Side-chain changes in a nanobody directed at a Pseudoclavibacter 3-hydroxyacyl-CoA dehydrogenase

A surface that places arginines beside exposed leucine and valine side chains poses a mixed chemical problem: a binder must cover the nonpolar patch while leaving the nearby charges paired or solvated. The site considered here, on 3-hydroxyacyl-CoA dehydrogenase from an unclassified Pseudoclavibacter, presents such a surface on its β-strands. The binder is a 122-residue nanobody. All structures and effects on binding are computed, not measured.

Target sequence, possibly one domain of the protein: MSGQTSYPPNRSSQTSFERRLIQLFVAAQEVDAGVRPAEHLTRWVSDDVLMKIRVRSELAQQRHRLRRARPARPDVRVLRTLVRPTYDLSRVDCVVVFTKDGVRTQVATVVFGRSRERWLVEELAVL

Starting nanobody: EVQLVESGGGVVQPGRSLRLSCAASGFTISSYPMHWVRQAPGKGLEWIGNIERGGYTNYNPSLKSLVTISRDDSTNTLYLQMNSLRAEDTAIYYCARDLQSGEAGKLPLSYWGKGTLVTVSS

Here is the predicted structure of the unmutated complex.
Amino acid sequence: MSGQTSYPPNRSSQTSFERRLIQLFVAAQEVDAGVRPAEHLTRWVSDDVLMKIRVRSELAQQRHRLRRARPARPDVRVLRTLVRPTYDLSRVDCVVVFTKDGVRTQVATVVFGRSRERWLVEELAVL
Amino acid sequence: EVQLVESGGGVVQPGRSLRLSCAASGFTISSYPMHWVRQAPGKGLEWIGNIERGGYTNYNPSLKSLVTISRDDSTNTLYLQMNSLRAEDTAIYYCARDLQSGEAGKLPLSYWGKGTLVTVSS
């Protein structure tokens, strides 16, 4: 029974998948803003995504230091998600429609890939 | 059974307009929020917009001036009007049925059409 994972998606937690997607997306926005350590996402995202988020977080933290400003937790509100698994379940393509800090609607793409019996975020891009 | 069938794709010159259709069967189209989503070659899904049950529309801000979503309840058909097409609009265009807004615990969208290809080429 090796390979069973608590990572989304699985058959018994498809509603849980949407909740996890939202939680991961919000956490990623908090990392980008410099208020959450990138290490909180280590088990949920690929190494490539983690590296990119870590770099953005470091740049955000440097900007705060140069401006002598405290980082603020972003107010991220997810309005809708759309989820499309491939038939062979090797990949799940997701759309996240959201607002941040009361700004107009924004759109993000999130892609999960299968890795050794678990799902990792392999792409995350705000469009 | 629930089915969504997109049509109206094809090859079109830049600057032209195109209207896509999504014929719905197995449910009443006005009973669910309906979405248009596209996928360019090698890219992830890009949300275009939706029409809510009451007819209110929401759009991806980067596309808002170029697209219009509408619905004809008498023919159970969803439409996407696209104007001023550019090469970057080349993509497969999908319609998708949403669950009712605000229904906690419901499964995410499970009904997607197979898509219709739009190629914008001079």

Numbering is sequential along each chain and follows no antibody scheme. In the starting complex, the binder's framework covers the strands: L45 lies against target R84, D93 and V95, W47 against V95, V97 and V107, and W112 against L82 and R84. Binder Q39 and Y94 hydrogen-bond to target R84, while E52 in CDR2 and D98 in CDR3 form salt bridges with target R80. Each step modifies the template, meaning the best design so far, and is compared with it.

Step 1 introduces G102L and K106L in CDR3, which lower predicted affinity relative to the template. Originally, G102 has no steady partner and K106 only grazes target T15. The variant cannot be placed confidently on the target. The leucines may add nonpolar surface with nowhere to bury it, and neither is kept.

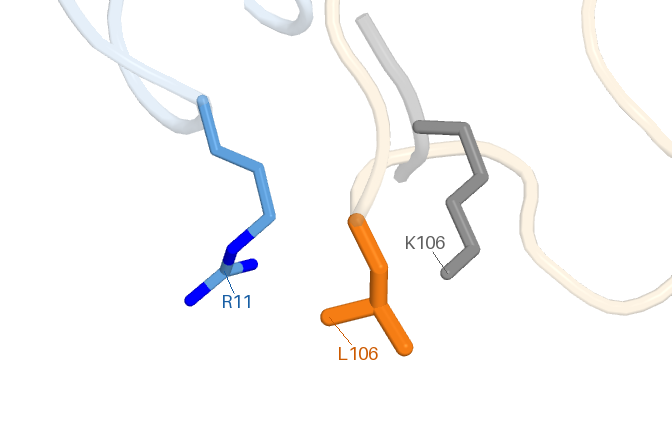
K106L is shown near target R11, with the old side chain in gray, the new one in orange and the target in blue. The close-ups each come from a single predicted structure, whose polar contacts are dashed; the discussion ignores those that don't recur across predictions.

In step 2, modelling P33W in CDR1 with G105Y in CDR3 suggests much poorer binding. In the template, P33 lightly touches target R80 and G105 makes no lasting contact. No reliable pose emerges for the variant. Both changes put large rings in place of residues that influence backbone shape, so crowding or loop distortion is plausible.

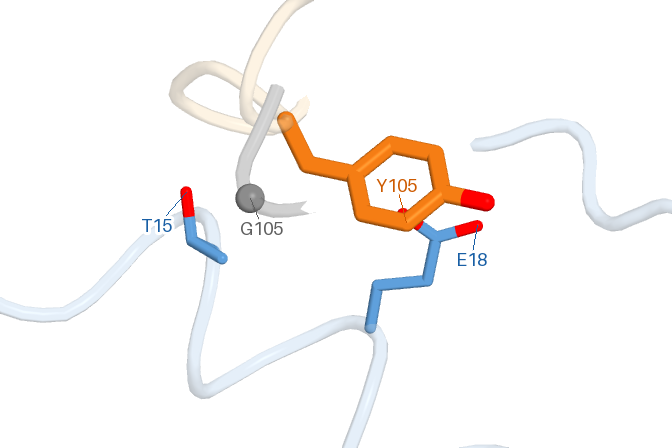
G105Y is overlaid on the template's pose beside target T15 and E18.

Once D98Y and L107N are made in CDR3 in step 3, the predicted interaction is severely undermined. D98 rests against target R80 and pairs with its charge, whereas L107 merely brushes target Q14 and T15. The new contacts are uncertain, but tyrosine cannot form a salt bridge. That loss is a likely cause, although this pair does not isolate it.

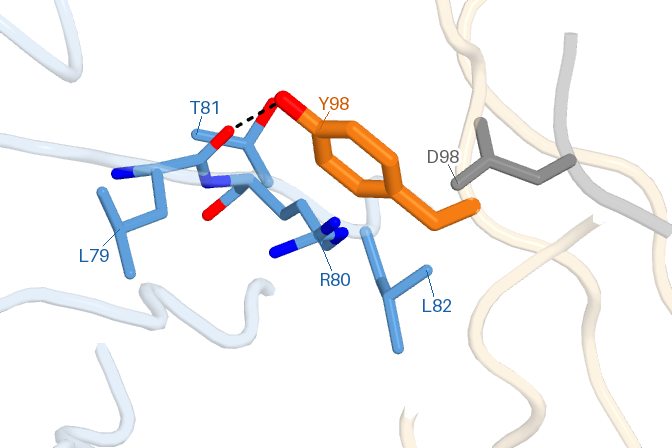
D98Y is shown with target L79, R80, T81 and L82.

Step 4 evaluates N50D alone, in CDR2, which greatly hurts computed binding. N50 sits just within reach of target R80, so an aspartate might seem a natural partner, yet the variant has no dependable pose. One possibility is that another carboxylate is poorly tolerated where binder E52 and D98 already engage that arginine.

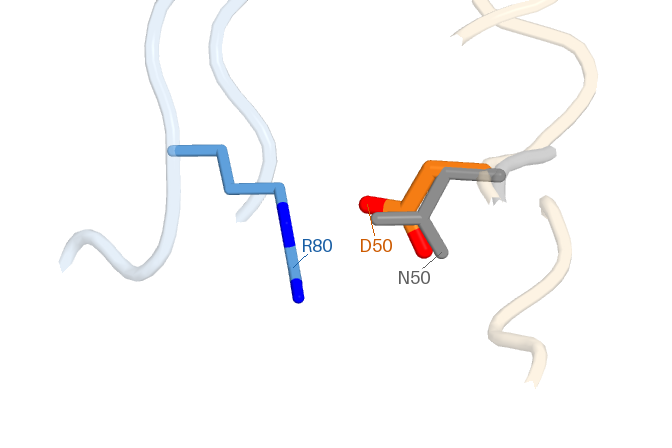
N50D is shown next to target R80.

When step 5 puts P33Q and K106L into the binder, predicted affinity falls sharply. P33 and K106 make only glancing contact with target R80 and T15, respectively, and their replacements cannot be located with confidence. These contacts do not explain so large a loss. Proline may help shape CDR1, but both of its replacements come with a second change.

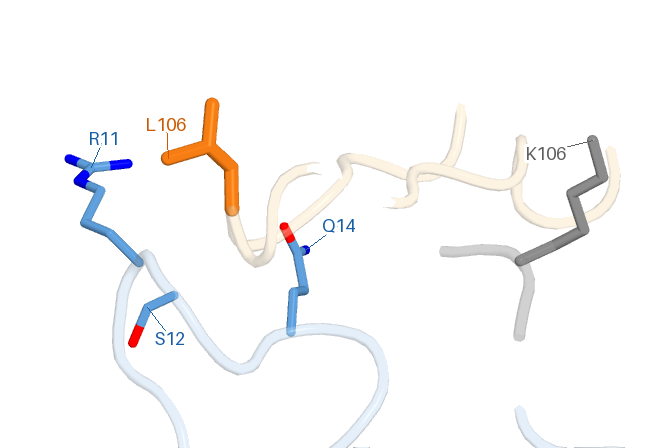
K106L is superposed on the template's pose near target R11, S12 and Q14.

According to the model, N50R with S101D, in step 6, strongly decreases binding. N50 lies at the edge of target R80, S101 in CDR3 has no regular partner, and the variant's placement is unresolved. Arginine could repel R80 or crowd its surroundings. Since aspartate also fares badly, position 50 may prefer a small neutral residue, although S101D could contribute here.

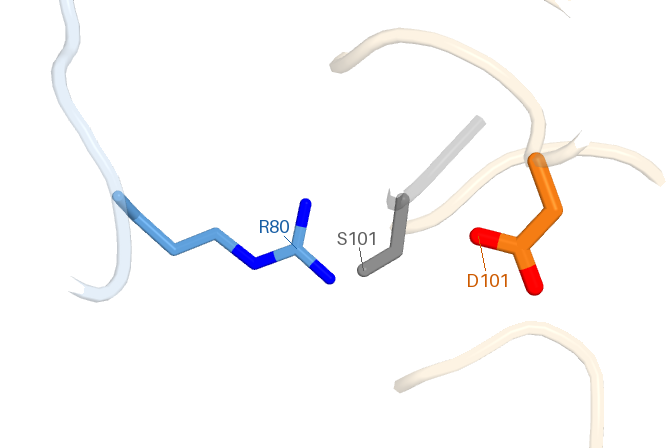
S101D is laid onto the template's pose with target R80.

With the template as the baseline, D98L and P108Y in step 7 greatly lower expected affinity. D98 pairs with target R80, and P108 in CDR3 rests on target V83. The model offers no trustworthy arrangement for their replacements. Leucine is close to aspartate in size but lacks its charge, which again suggests the salt bridge matters, though the tyrosine's share is unknown.

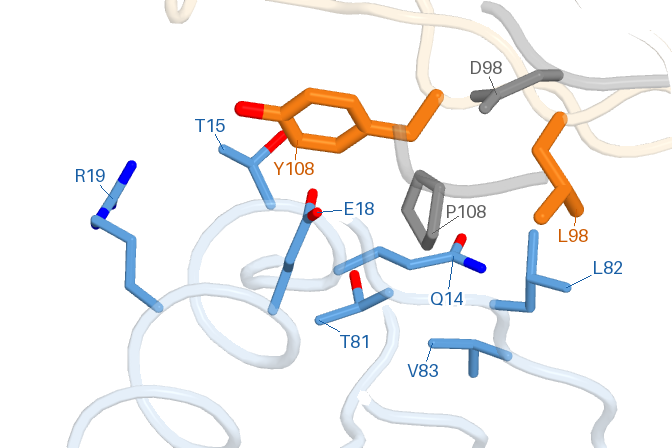
D98L and P108Y are overlaid on the template's pose among target residues including T15, E18, L82 and V83.

Assessing L107P alone in step 8 suggests poorer binding in the model. The leucine only skims target Q14 and T15, so little direct contact is at stake, yet the proline variant has no well-defined pose. Proline restricts the backbone and removes an amide hydrogen, which may disfavor the conformation that CDR3 needs.

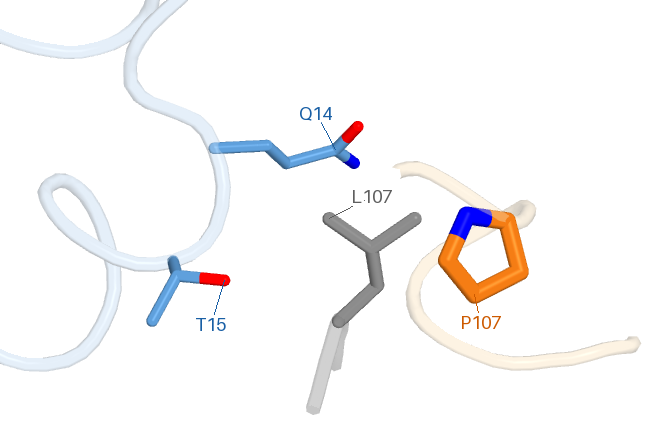
L107P is superposed on the template's pose beside target Q14 and T15.

Once S101W and L107E are made in step 9, the modelled interaction is much weaker. S101 has no steady contact, L107 lies at the fringe of target Q14 and T15, and the variant is not reliably positioned. Either the added bulk or the added charge could disturb CDR3. The starting design remains the template.

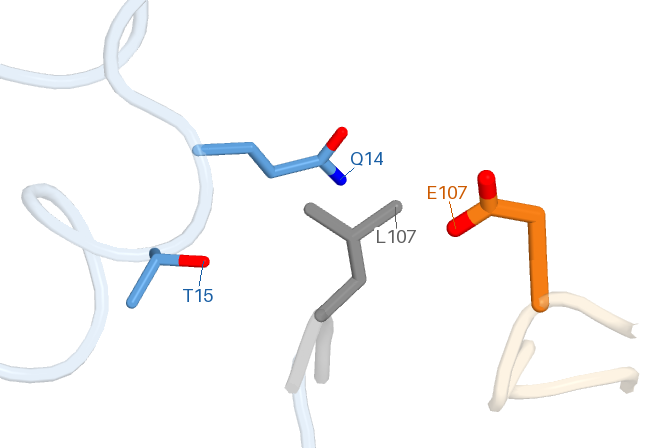
L107E is laid onto the template's pose near target Q14 and T15.

Step 10 evaluates N58Y in CDR2 with G105S in CDR3, which together help predicted binding. N58 has no consistent partner, but Y58 lies against S6, Y7 and P8 in the target's N-terminal loop, and the pose shifts. Position 105 makes no steady contact before or after. An aromatic ring suits proline and tyrosine surfaces, making Y58 a plausible contributor, although its effect is not separated from that of S105. Both changes enter the template.

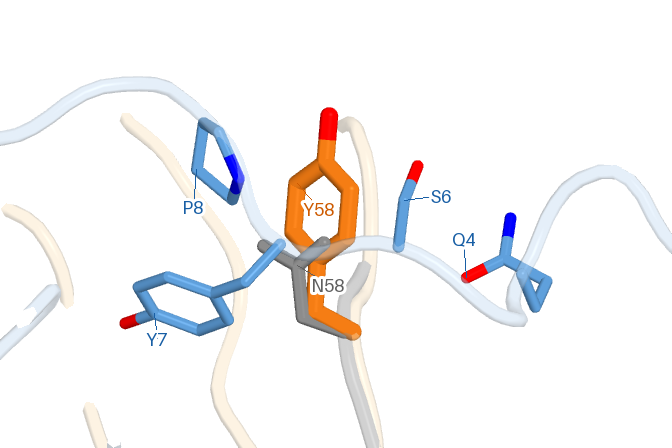
N58Y is shown with target Q4, S6, Y7 and P8, with the old binder laid onto the new pose.

When step 11 puts D98Y alone into this template, predicted affinity falls steeply. In the shifted pose, D98 lies against target R11 and forms salt bridges with both R11 and R80. The tyrosine variant has no credible pose. Here the loss belongs to position 98, probably because a bulky neutral ring cannot replace a carboxylate shared by these arginines.

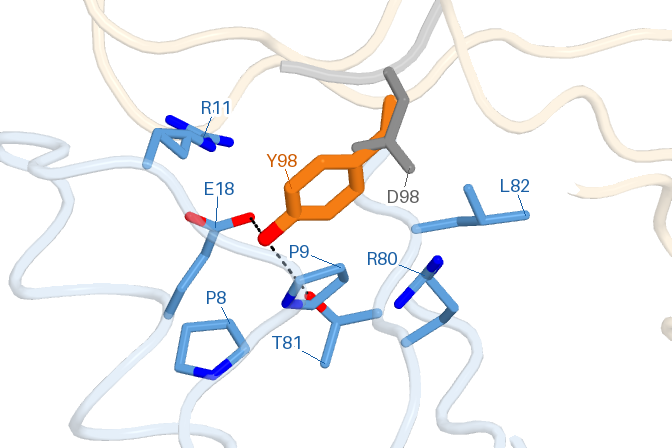
D98Y is shown among target residues including P8, P9, R11, E18 and R80.

In the model, D98L with L107D, in step 12, greatly decreases binding. D98L removes the charge that pairs with target R11 and R80, while L107 has no steady contact in this template. The variant's geometry is uncertain, but an acid at position 107 evidently does not make up for the one removed.

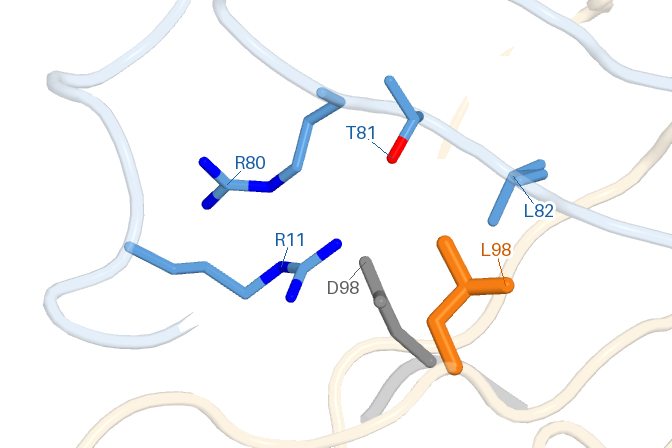
D98L is overlaid on the template's pose with target R11, R80, T81 and L82.

Relative to the template, Y58G and D98Y in step 13 lower computed affinity by a wide margin. The pair removes both the ring that covers target S6, Y7 and P8 and the carboxylate that engages R11 and R80, and no convincing pose remains. Because D98Y alone is already very damaging, the cost of Y58G cannot be read from this result.

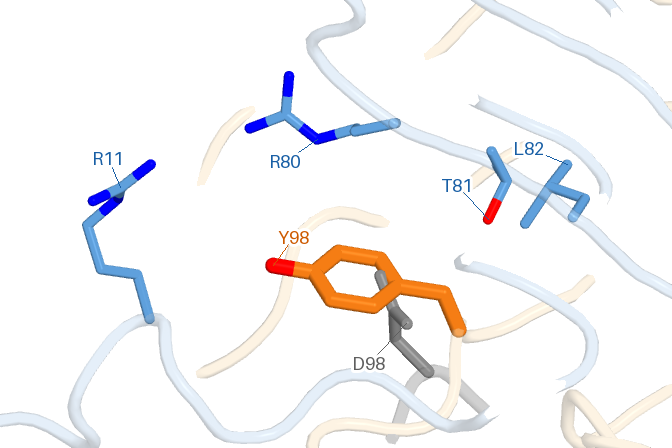
D98Y is shown beside target R11, R80, T81 and L82.

In step 14, modelling L107T alone suggests much better binding. Neither leucine nor threonine makes steady contact with the target, and the neighboring binder P108 loses the packing against target F17 that it has in the template. The contacts therefore do not explain the gain. A smaller side chain may let CDR3 settle more favorably, provided it does not constrain the backbone as proline does. T107 is carried forward.

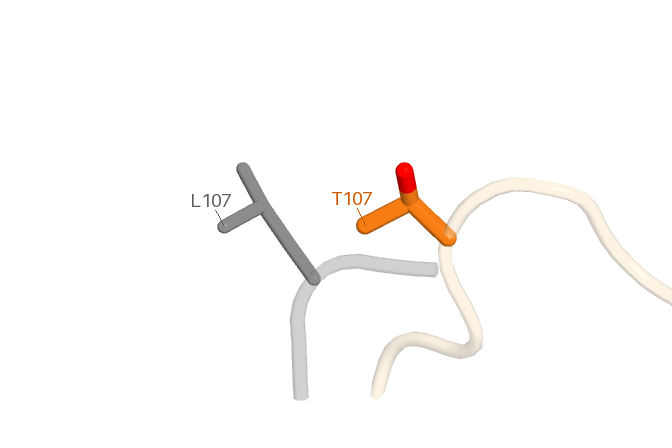
L107T is shown with the old binder laid onto the new pose and no target residue close enough to draw.

Once T107G and P108Y are made in step 15, the predicted interaction is strengthened. Position 107 still has no steady partner, and Y108 only brushes target T15, where P108 had no lasting contact. The pose shifts, however: binder E52 and Y58 gain packing against target P9, and binder S101 gains a hydrogen bond to target S12. Adding glycine and removing proline may free CDR3 to rearrange, though neither change can be credited alone. P108Y is thus tolerated in this setting, with D98 intact, despite its part in step 7. This variant becomes the template.

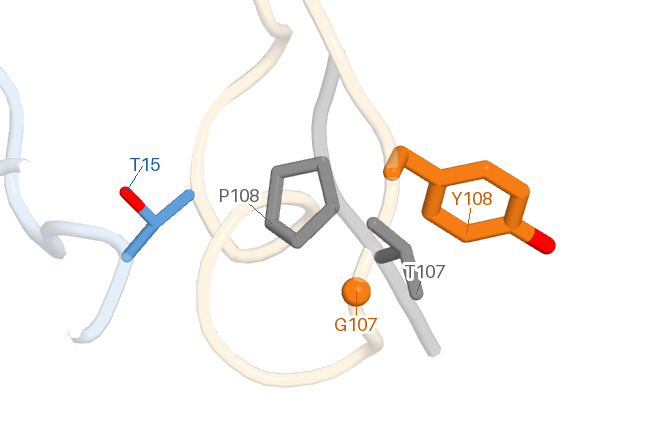
T107G and P108Y are shown with target T15.

Step 16 evaluates N50E in CDR2 with L99E in CDR3, which badly hurt predicted binding. In the template, N50 lightly touches target P8 and R80, and L99 lies against target R11. The glutamates cannot be placed with confidence. As with N50D, extra negative charge may be unwelcome around arginines that are already paired, and losing the leucine's packing may add to the cost. Neither change is kept.

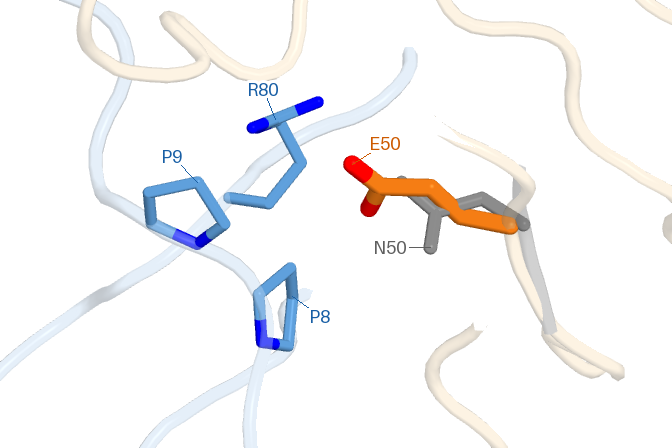
N50E is superposed on the template's pose near target P8, P9 and R80.

The best design overall is that of step 15, which differs from the start by N58Y, G105S, L107G and P108Y. Its predicted binding is far better than that of the starting nanobody, and its interface is modelled with confidence.

Final nanobody: EVQLVESGGGVVQPGRSLRLSCAASGFTISSYPMHWVRQAPGKGLEWIGNIERGGYTYYNPSLKSLVTISRDDSTNTLYLQMNSLRAEDTAIYYCARDLQSGEASKGYLSYWGKGTLVTVSS

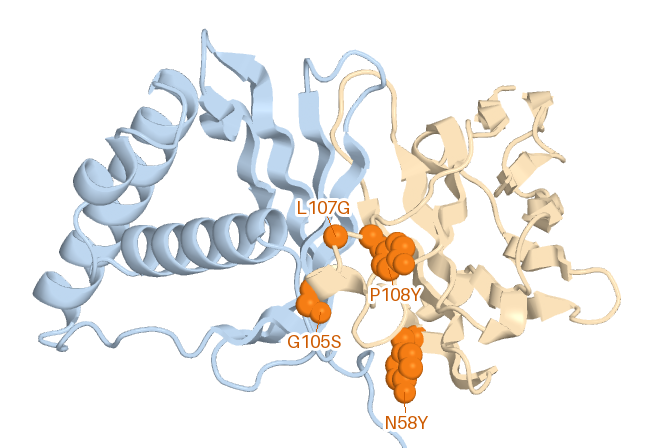
The whole final complex is shown with the target in pale blue, the binder in pale orange and the side chains that differ from the start as orange spheres.

The predictions favor a binder that combines nonpolar cover for the target's strands with precisely placed polar groups. Binder H35, L45, W47 and W112 cover the patch formed by target L82, V83, V95, V97 and V107, while Q39 and Y94 hydrogen-bond to target R84 and E52 pairs with target R80. These positions are never varied, so their importance is inferred from contacts alone. The evidence is more direct at binder position 98, where an aspartate bridges target R11 and R80 and every variant lacking it fares much worse.

Along the target's N-terminal loop, the favored design has an aromatic ring at binder position 58 against target T5, Y7, P8 and P9, a nonpolar L99 against R11, a hydrogen-bonding S101 at S12, and a small A104 against S13, Q14 and T15. Binder position 107 does best as threonine or, alongside Y108, as glycine, even without steady target contact. The predictions argue against replacing D98 with a neutral residue, placing proline at 107 or introducing charge at 50, however inviting the nearby arginine looks. Less firmly, because the changes come in pairs, they also discourage replacing P33 or adding large hydrophobic side chains at binder positions 101, 102, 105 and 106.